# Mutating a minibinder against a CHC2-type zinc finger protein

The starting design is a helical minibinder of 90 residues, set against a zinc finger CHC2-type domain-containing protein from Burkholderiales. All structures and outcomes here are a model's predictions, plausible but untested by experiment.

Target: MGFERSHLPDPLAYFESQGLIPTGRGKWRTAACTFHGGSDSMRINLDTGGYVCMAGCGASGGDVLAYHMDAHGLEFVEAAKDLGAWVEDGKPNPQHKPTPISARAALQVLTEESNLVAITAAGLADGKALTKDDRLRLLVAANRIARVSEVFA

Starting design: DEEDKEMLEKDLEKFFRDAVTDAKKAKNSKIESEIGKLALILSLAASFKRNIKSKKKVYRNDDSFSKEWIDELFDKYLKKFEKEYEKVLA

Backbone model:
């Protein structure tokens, strides 16, 4: 009982179910990046389901499960169940429709970046100086929070 | 295969050139604070390094590419970026 990788859907079928139109030849195909809205920046491995955005948005993962987790803000067991790859006593490998991008992923970003800001603020209150790397990371955090806020404004 | 290698090399070249262009735009931006401008430039460099590492991991796990070839290719672009980035900071 548990995760069964062999029950993951076929990568081509899965990505088409997510609204992508993989194009090109060979194992690595081209598709739109659903994470930042690029028209042709995503590369998809049809053997593994691995994906990588070749623009600066940072989206990447090693299989369709990773994509489903990232795209829909799901944790491992939730995503595995949604894809039919979590085997419990009962029905084998049911067909699932993936869920659309959710507010859950946005809340995870807000939580993680807000915690970083809080830790940095606590350090400043204790009289610590920001390093170059600390200042950089803080600006990245501010940008991420702003972009998530714009999606839901 | 050779088509996938060519695609990856083209993709990395584009990613590299876009990152350099962004750094140059940040240097020439209308941000009034010199500290703020520097923070933006450093933020872009950190972002590039994170992205190149993340991309490398995905391609390194693909059996059709040797891990040595992937490491050499991605290290090449990391070094190219560091060289161009120093010019932007100068």
């Amino acid at each position: 009982m548990g995760f069964e990788r062999s029950h993951l859907p076929d990568p081509l079928a899965y990505f088409e179910s997510q609204g992508l139109i993989p194009t090109g030849r060979g194992k690595w195909r081209t598709a739109a990046c659903t994470f930042h809205g690029g028209s042709d920046s995503m590369r998809i491995n049809l053997d593994t389901g691995g994906y990588v955005c070749m623009a600066g948005c940072g989206a990447s993962g090693g299989d369709v499960l990773a994509y489903h987790m990232d795209a829909h803000g799901l944790e491992f067991v939730e995503a595995a169940k949604d894809l039919g790859a979590w085997v419990e006593d009962g029905k084998p490998n049911p067909q699932h429709k993936p869920t659309p991008i959710s507010a859950r992923a946005a809340l995870q970003v807000l939580t993680e970046e807000s915690n970083l800001v809080a830790i940095t603020a606590a350090g400043l209150a204790d009289g610590k100086a920001l390093t170059k790397d600390d200042r950089l990371r803080l600006l990245v955090a501010a940008n991420r929070i702003a972009r998530v806020s714009e999606v839901f404004a | 295969d050779e088509e996938d290698k060519e695609m990856l090399e083209k993709d990395l070249e584009k990613f590299f050139r876009d990152a350099v262009t962004d750094a140059k735009k940040a240097k020439n931006s209308k941000i009034e604070s010199e500290i703020g401008k520097l923070a933006l430039i450093l933020s872009l460099a950190a972002s590039f390094k994170r992205n190149i590492k993340s991309k490398k991991k995905v391609y390194r796990n693909d059996d059709s590419f040797s891990k040595e070839w992937i490491d050499e290719l991605f290290d090449k672009y990391l070094k190219k970026f560091e060289k161009e980035y120093e010019k932007v900071l100068a």

The binder lays two helices and a loop across the target's strands and loops. Its Asp4, Met7, Val58, Tyr59, Asp62 and Phe65 surround target Trp28. Its Leu12, Phe15 and Lys55 cover target Met54 and Ala55, while its Glu3, Asp11 and Asp62 form salt bridges with target Arg25, Arg43 and Lys27, respectively. Each round mutates the incumbent, the best design so far, and is compared with it.

1. With D11E, L44R and Y59W, the design ranks far worse. In the incumbent, Asp11 pairs with target Arg43, Tyr59 rests on target Trp28 and Val52, and Leu44 on helix 2 has no lasting contact. A longer acid or a larger ring may fit poorly, but the model cannot place the variant reliably, so the cause is uncertain.

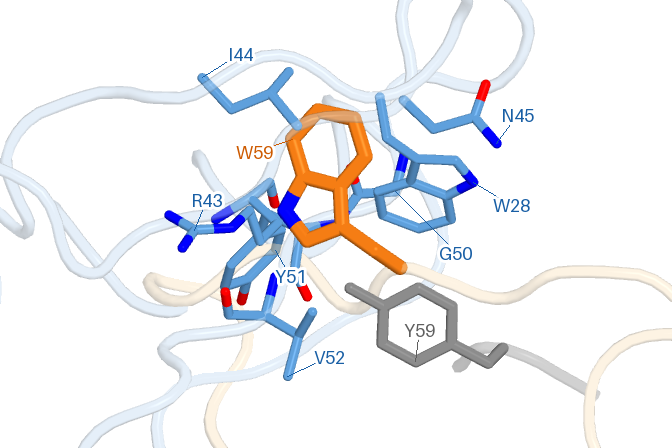
Y59W on the incumbent's pose near target Trp28, Arg43 and Val52, with the old side chain gray, the new one orange and target residues blue. Only one of the repeated predictions is pictured each time, with dashes for its possible hydrogen bonds; the discussion ignores those that don't recur across predictions.

2. D4L, A46I and N51F together rank worse. The binder's Leu4 keeps the contact with target Trp28, and position 46 stays unengaged. Phe51 lies along the target's Gly56 to Gly58 loop but cannot make Asn51's hydrogen bond to the Gly58 backbone. The binder shifts, also losing its links to target Arg25 and Ser60, and the new packing may not repay these polar losses.

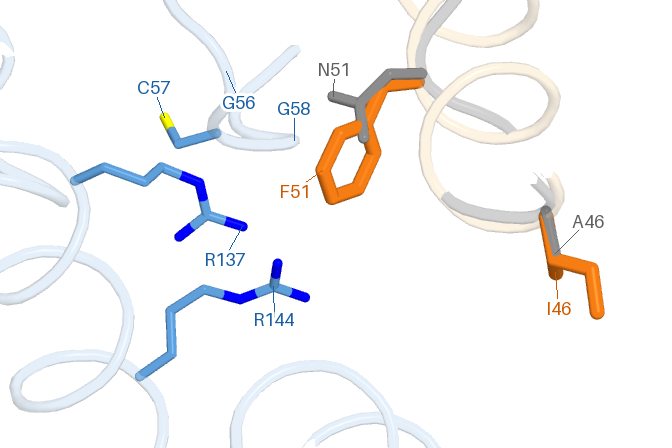
N51F and A46I, with the old binder laid onto the new pose, among target Gly56, Cys57, Gly58, Arg137 and Arg144.

3. The combination of D11Y, S43E and Y59D ranks far worse, and no dependable pose emerges. The binder's Ser43 had no regular partner. The other mutations remove the charge facing target Arg43 and put a carboxylate where a ring covered target Trp28 and Val52. Either could be costly.

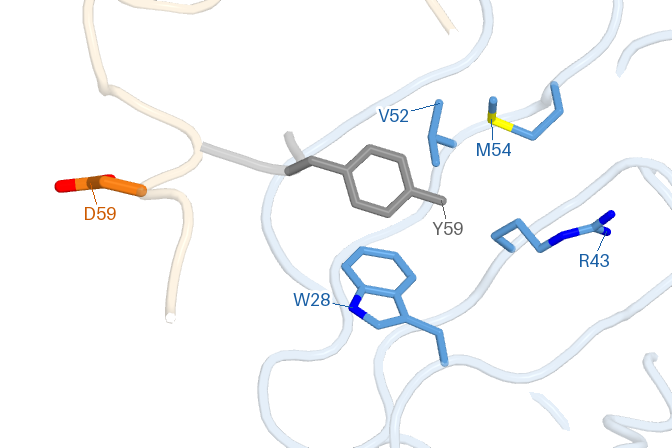
Y59D on the incumbent's pose, with target Trp28, Arg43, Val52 and Met54.

4. A variant carrying D11I, L40V and L44M ranks far worse, with its placement unresolved. Neither binder leucine had a stable hold on the target, which puts suspicion on Asp11. Isoleucine might pack against target Met54 but cannot pair with Arg43. Since glutamate also accompanied a decline, both charge and short reach may matter.

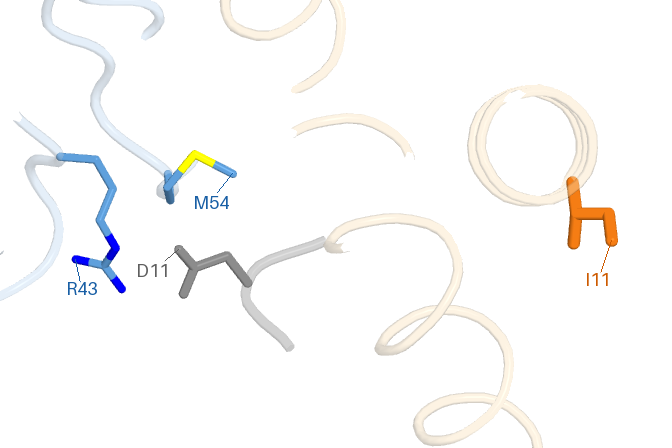
D11I on the incumbent's pose, beside target Arg43 and Met54.

5. S43F, K55L and V58N leave the design ranking worse. On helix 2, Phe43 reaches a target helix at Glu112, Asn115 and Ile119, and Asn58 adds hydrogen bonds to the target backbone at Tyr51 and Gly61. Leu55 keeps Lys55's packing on target Val52 and Met54, without its backbone bonds. As the pose moves, binder Leu12 and Phe15 leave target Met54 and Ala55, a loss that may outweigh the gains.

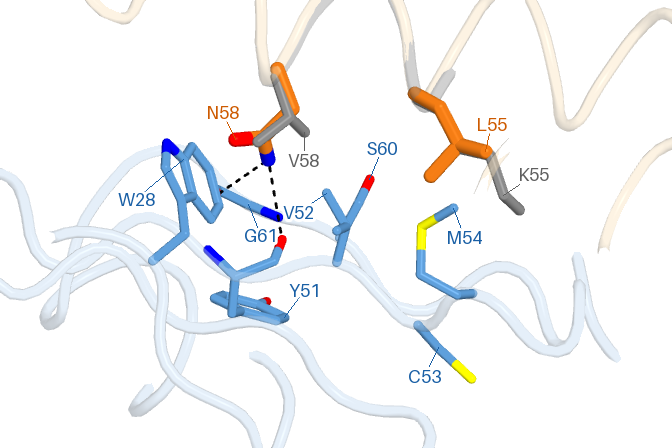
V58N and K55L, with the old binder laid onto the new pose, near target Trp28, Tyr51, Val52, Met54 and Gly61.

6. Under S43D, A46D and K55R, the ranking is far worse. Neither new aspartate on helix 2 finds a partner. Arg55 still touches target Val52 and Met54 and bonds to the Cys53 backbone, but the bond to Ala55 is gone. Binder Leu12 and Phe15 again lose their grip. The broad guanidinium group or the unpaired acids may be displacing the helices.

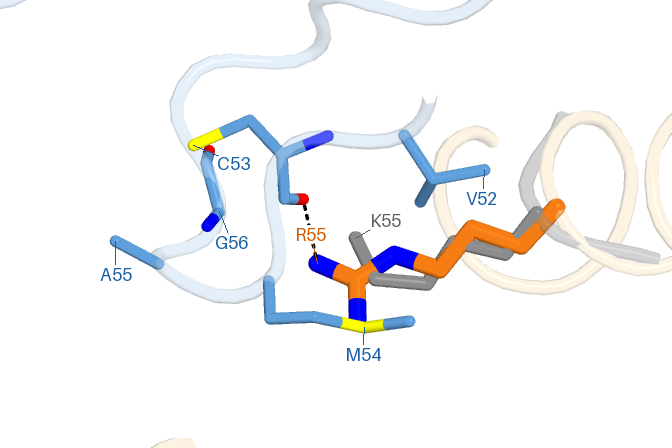
K55R, with the old binder laid onto the new pose, beside target Val52 through Gly56.

7. L42F, K53E and E72R rank about level with the incumbent, which stays. These positions on helices 2 and 3 have no persistent target contact before or after. The pose adjusts, with binder Val58 and Tyr59 gaining contacts as Leu12, Lys55 and Asp62 lose some. Even charge reversals seem tolerable at these sites.

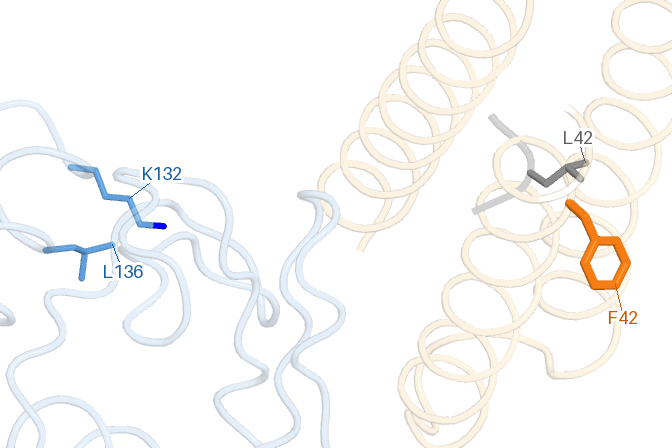
L42F with target Lys132 and Leu136.

8. The next mutations, E3Y, A46D and Y59H, rank far worse. They remove the binder's acid opposite target Arg25, add an acid at an unengaged site, and put a smaller, more polar ring against target Trp28 and Val52. Lacking a trustworthy pose, the model cannot say which matters most.

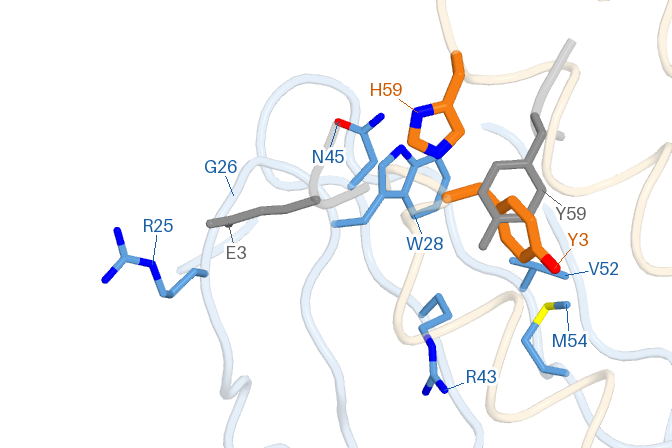
Y59H and E3Y on the incumbent's pose, near target Arg25, Trp28, Val52 and Met54.

9. With A26V, L40T and K55M, the design ranks better and becomes the incumbent. Binder Val26 and Thr40 make no regular target contact. Met55 gives up lysine's backbone hydrogen bonds but keeps the packing on target Val52 and Met54. The shifted pose extends binder Phe15 onto target Gly56, while bonds to target Gly58 and Ser60 lapse. A flexible, unbranched, neutral side chain plausibly suits this nonpolar patch better than lysine, arginine or leucine, though the other mutations may contribute.

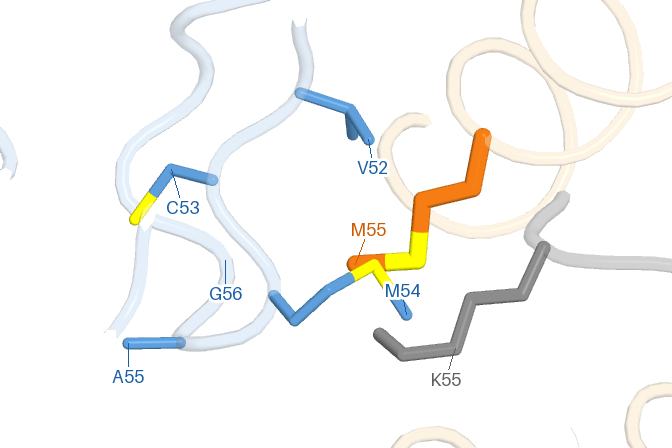
K55M beside target Val52, Cys53, Met54, Ala55 and Gly56.

10. F15Y, Y59D and S64P rank far worse, and the variant has no credible placement. The binder gains a hydroxyl where Phe15 meets target Ala55 and Gly56, and again loses the ring beside target Trp28. Proline removes Ser64's hydrogen bond to target Lys27 and may distort the binder's loop.

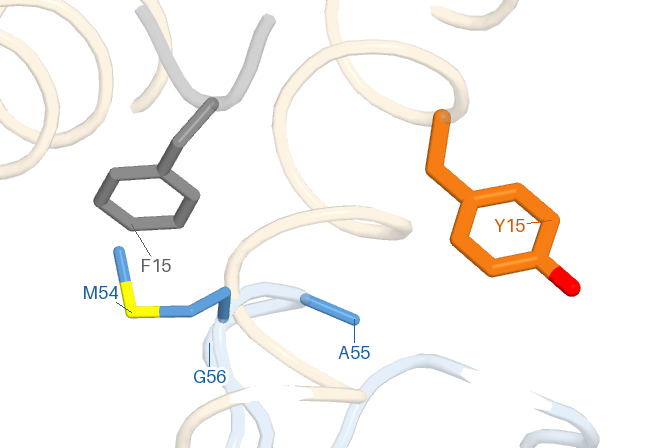
F15Y on the incumbent's pose, with target Met54, Ala55 and Gly56.

11. Introducing I35M, K49L and M55W gives a design that ranks worse. In the incumbent, Ile35 rests on target Ala121, Leu124 and Ala125, a contact that Met35 does not keep. Lys49 only grazed target Asn143, and Leu49 has no partner. Trp55 still covers target Val52 and Met54, but binder Leu12 comes off Met54, perhaps because the bulky indole crowds it.

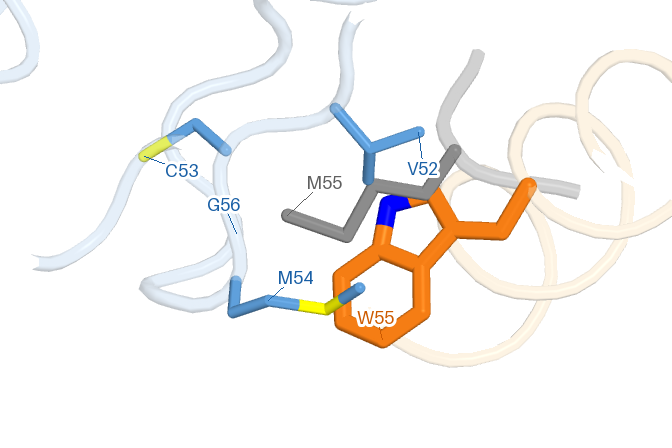
M55W with target Val52, Cys53, Met54 and Gly56.

12. M7Q, K49L and S64D produce a far worse ranking and an indeterminate pose. The binder's Met7 lay against target Trp28 and Arg43, and glutamine offers similar length with a polar tip, which may suit the indole face poorly. Asp64 could in principle pair with target Lys27, yet any benefit is hidden in this combination.

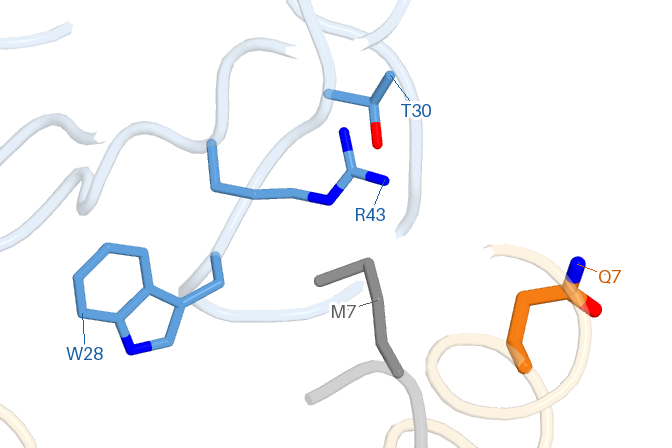
M7Q on the incumbent's pose, near target Trp28, Thr30 and Arg43.

13. The variant with Y59M, S64T and F65Y ranks far worse. All the new side chains touch target Trp28, and Thr64 adds a hydrogen bond to it. However, Met59 no longer reaches target Val52, and binder Asp4 loses both its packing on Trp28 and its bonds to the backbone of target Lys27 and Trp28. Rearranging one side of the tryptophan may loosen the other.

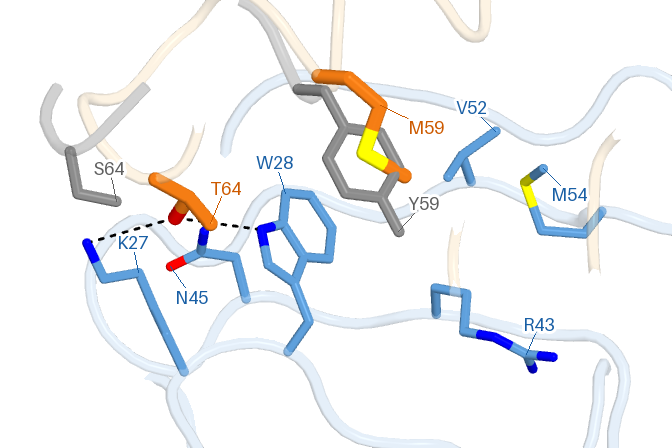
Y59M and S64T with target Lys27, Trp28, Arg43, Asn45, Val52 and Met54.

14. D22N, K25I and F65M rank better, giving a new incumbent. On helix 1, previously unengaged charged residues give way to Asn22, against target Ile119, and Ile25, against target Ala122. The pose shifts, and binder Ser43, Leu44 and Asn51 engage Asn115 and Glu112 on the same target helix. Met65 only brushes target Trp28, and binder Tyr59 and Asp62 let go of target Val52 and Asn45. Neutral side chains probably let the binder settle onto this partly hydrophobic helix, although no mutation is tested alone.

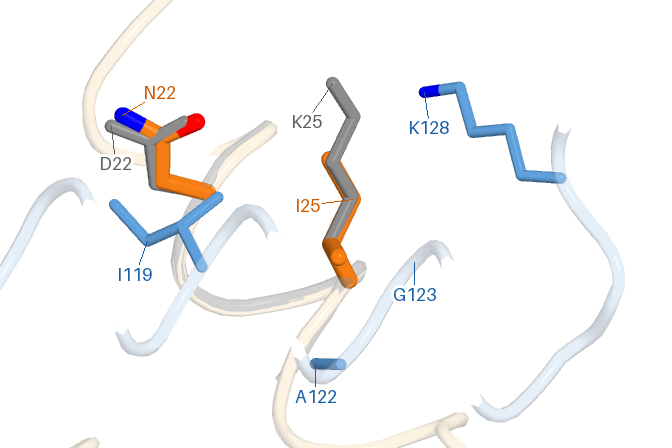
K25I and D22N, with the old binder laid onto the new pose, beside target Ile119, Ala122, Gly123 and Lys128.

15. After M7Q, F15T and S29R, the design ranks far worse and cannot be positioned with any certainty. Glutamine again replaces the methionine on target Trp28, threonine offers less surface to target Ala55 and Gly56, and a long cation replaces the small loop serine next to target Ala122. Any of these could disturb the fit.

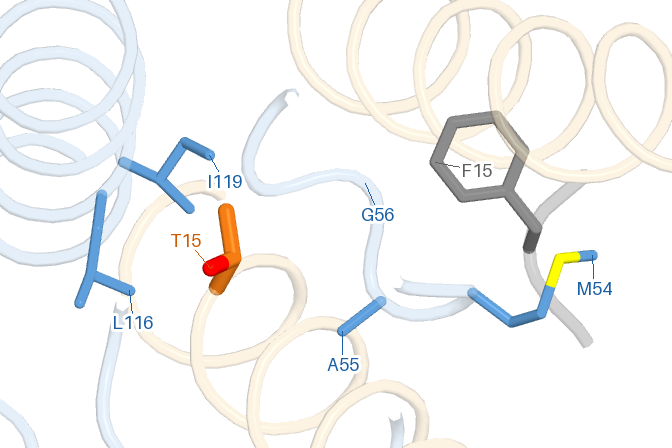
F15T on the incumbent's pose, with target Met54, Ala55, Gly56, Leu116 and Ile119.

16. M7E, I25D and D62E also rank far worse. Binder Glu7 scarcely reaches target Trp28, Asp25 leaves target Ala122, and Asn22 comes away from target Ile119. Glu62 keeps the salt bridge to target Lys27 and trades a hydrogen bond with Trp28 for one with Asn45. The likelier damage comes from placing acids on the nonpolar contacts at positions 7 and 25.

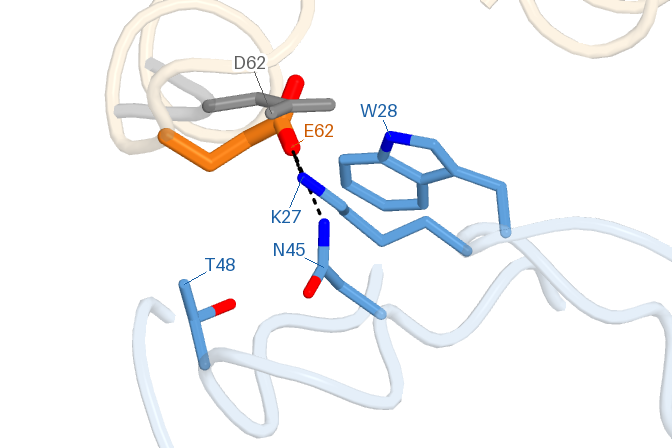
D62E, with the old binder laid onto the new pose, among target Lys27, Trp28, Asn45 and Thr48.

17. With F15V, I31T and S54N, the ranking is worse. Binder Val15 touches target Met54 instead of Ala55 and Gly56, and Thr31 loses isoleucine's contact with target Ala125. Asn54 sits closer against target Ser60, but binder Leu12, Asn22 and Ile25 all disengage. The smaller side chains at 15 and 31 may leave helix 1 poorly supported.

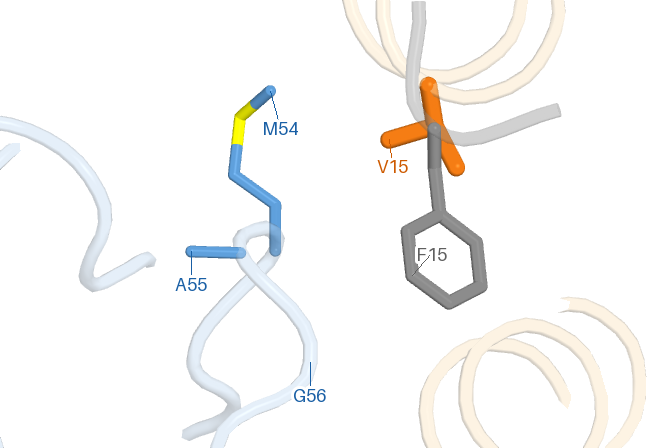
F15V beside target Met54, Ala55 and Gly56.

The best design overall is the incumbent from round 14, carrying D22N, K25I, A26V, L40T, K55M and F65M. It ranks far better than the start, and its interface is predicted with confidence.

Final design: DEEDKEMLEKDLEKFFRDAVTNAKIVKNSKIESEIGKLATILSLAASFKRNIKSMKKVYRNDDSMSKEWIDELFDKYLKKFEKEYEKVLA

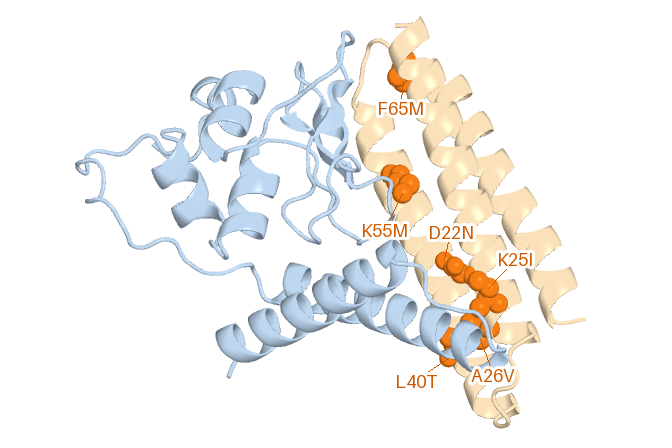
The final complex, with the target pale blue, the binder pale orange and the side chains that differ from the start as orange spheres.

The predictions favor a binder that holds the target's Trp28 region, its Val52 to Gly56 stretch and its Glu112 to Ala125 helix at once. Because mutations always came in groups, the preferences at single positions are inferences.

Around target Trp28, the favored binder keeps Met7, Val58 and Tyr59 for packing, Asp4 for backbone hydrogen bonds, and Asp62 and Ser64 facing target Lys27. Asp11 supplies a short acid for target Arg43. Over target Val52 to Gly56, the predictions favor hydrophobic Leu12, Phe15 and Met55, with Asn51 bonding to the backbone. Along the target helix, they favor neutral side chains: binder Ile25, Ile31 and Leu44 for packing, Asn22 and Ser29 fitting alongside, and Ser43, Ser47 and Asn51 for hydrogen bonds to target Glu112 and Asn115.

Every variant that replaces binder Met7, Asp11, Phe15, Tyr59 or Ser64 ranks worse or far worse. The predictions also argue against charges on the nonpolar contacts, very bulky side chains at binder position 55, and new contacts that come at the cost of helix 1's existing hold on the target.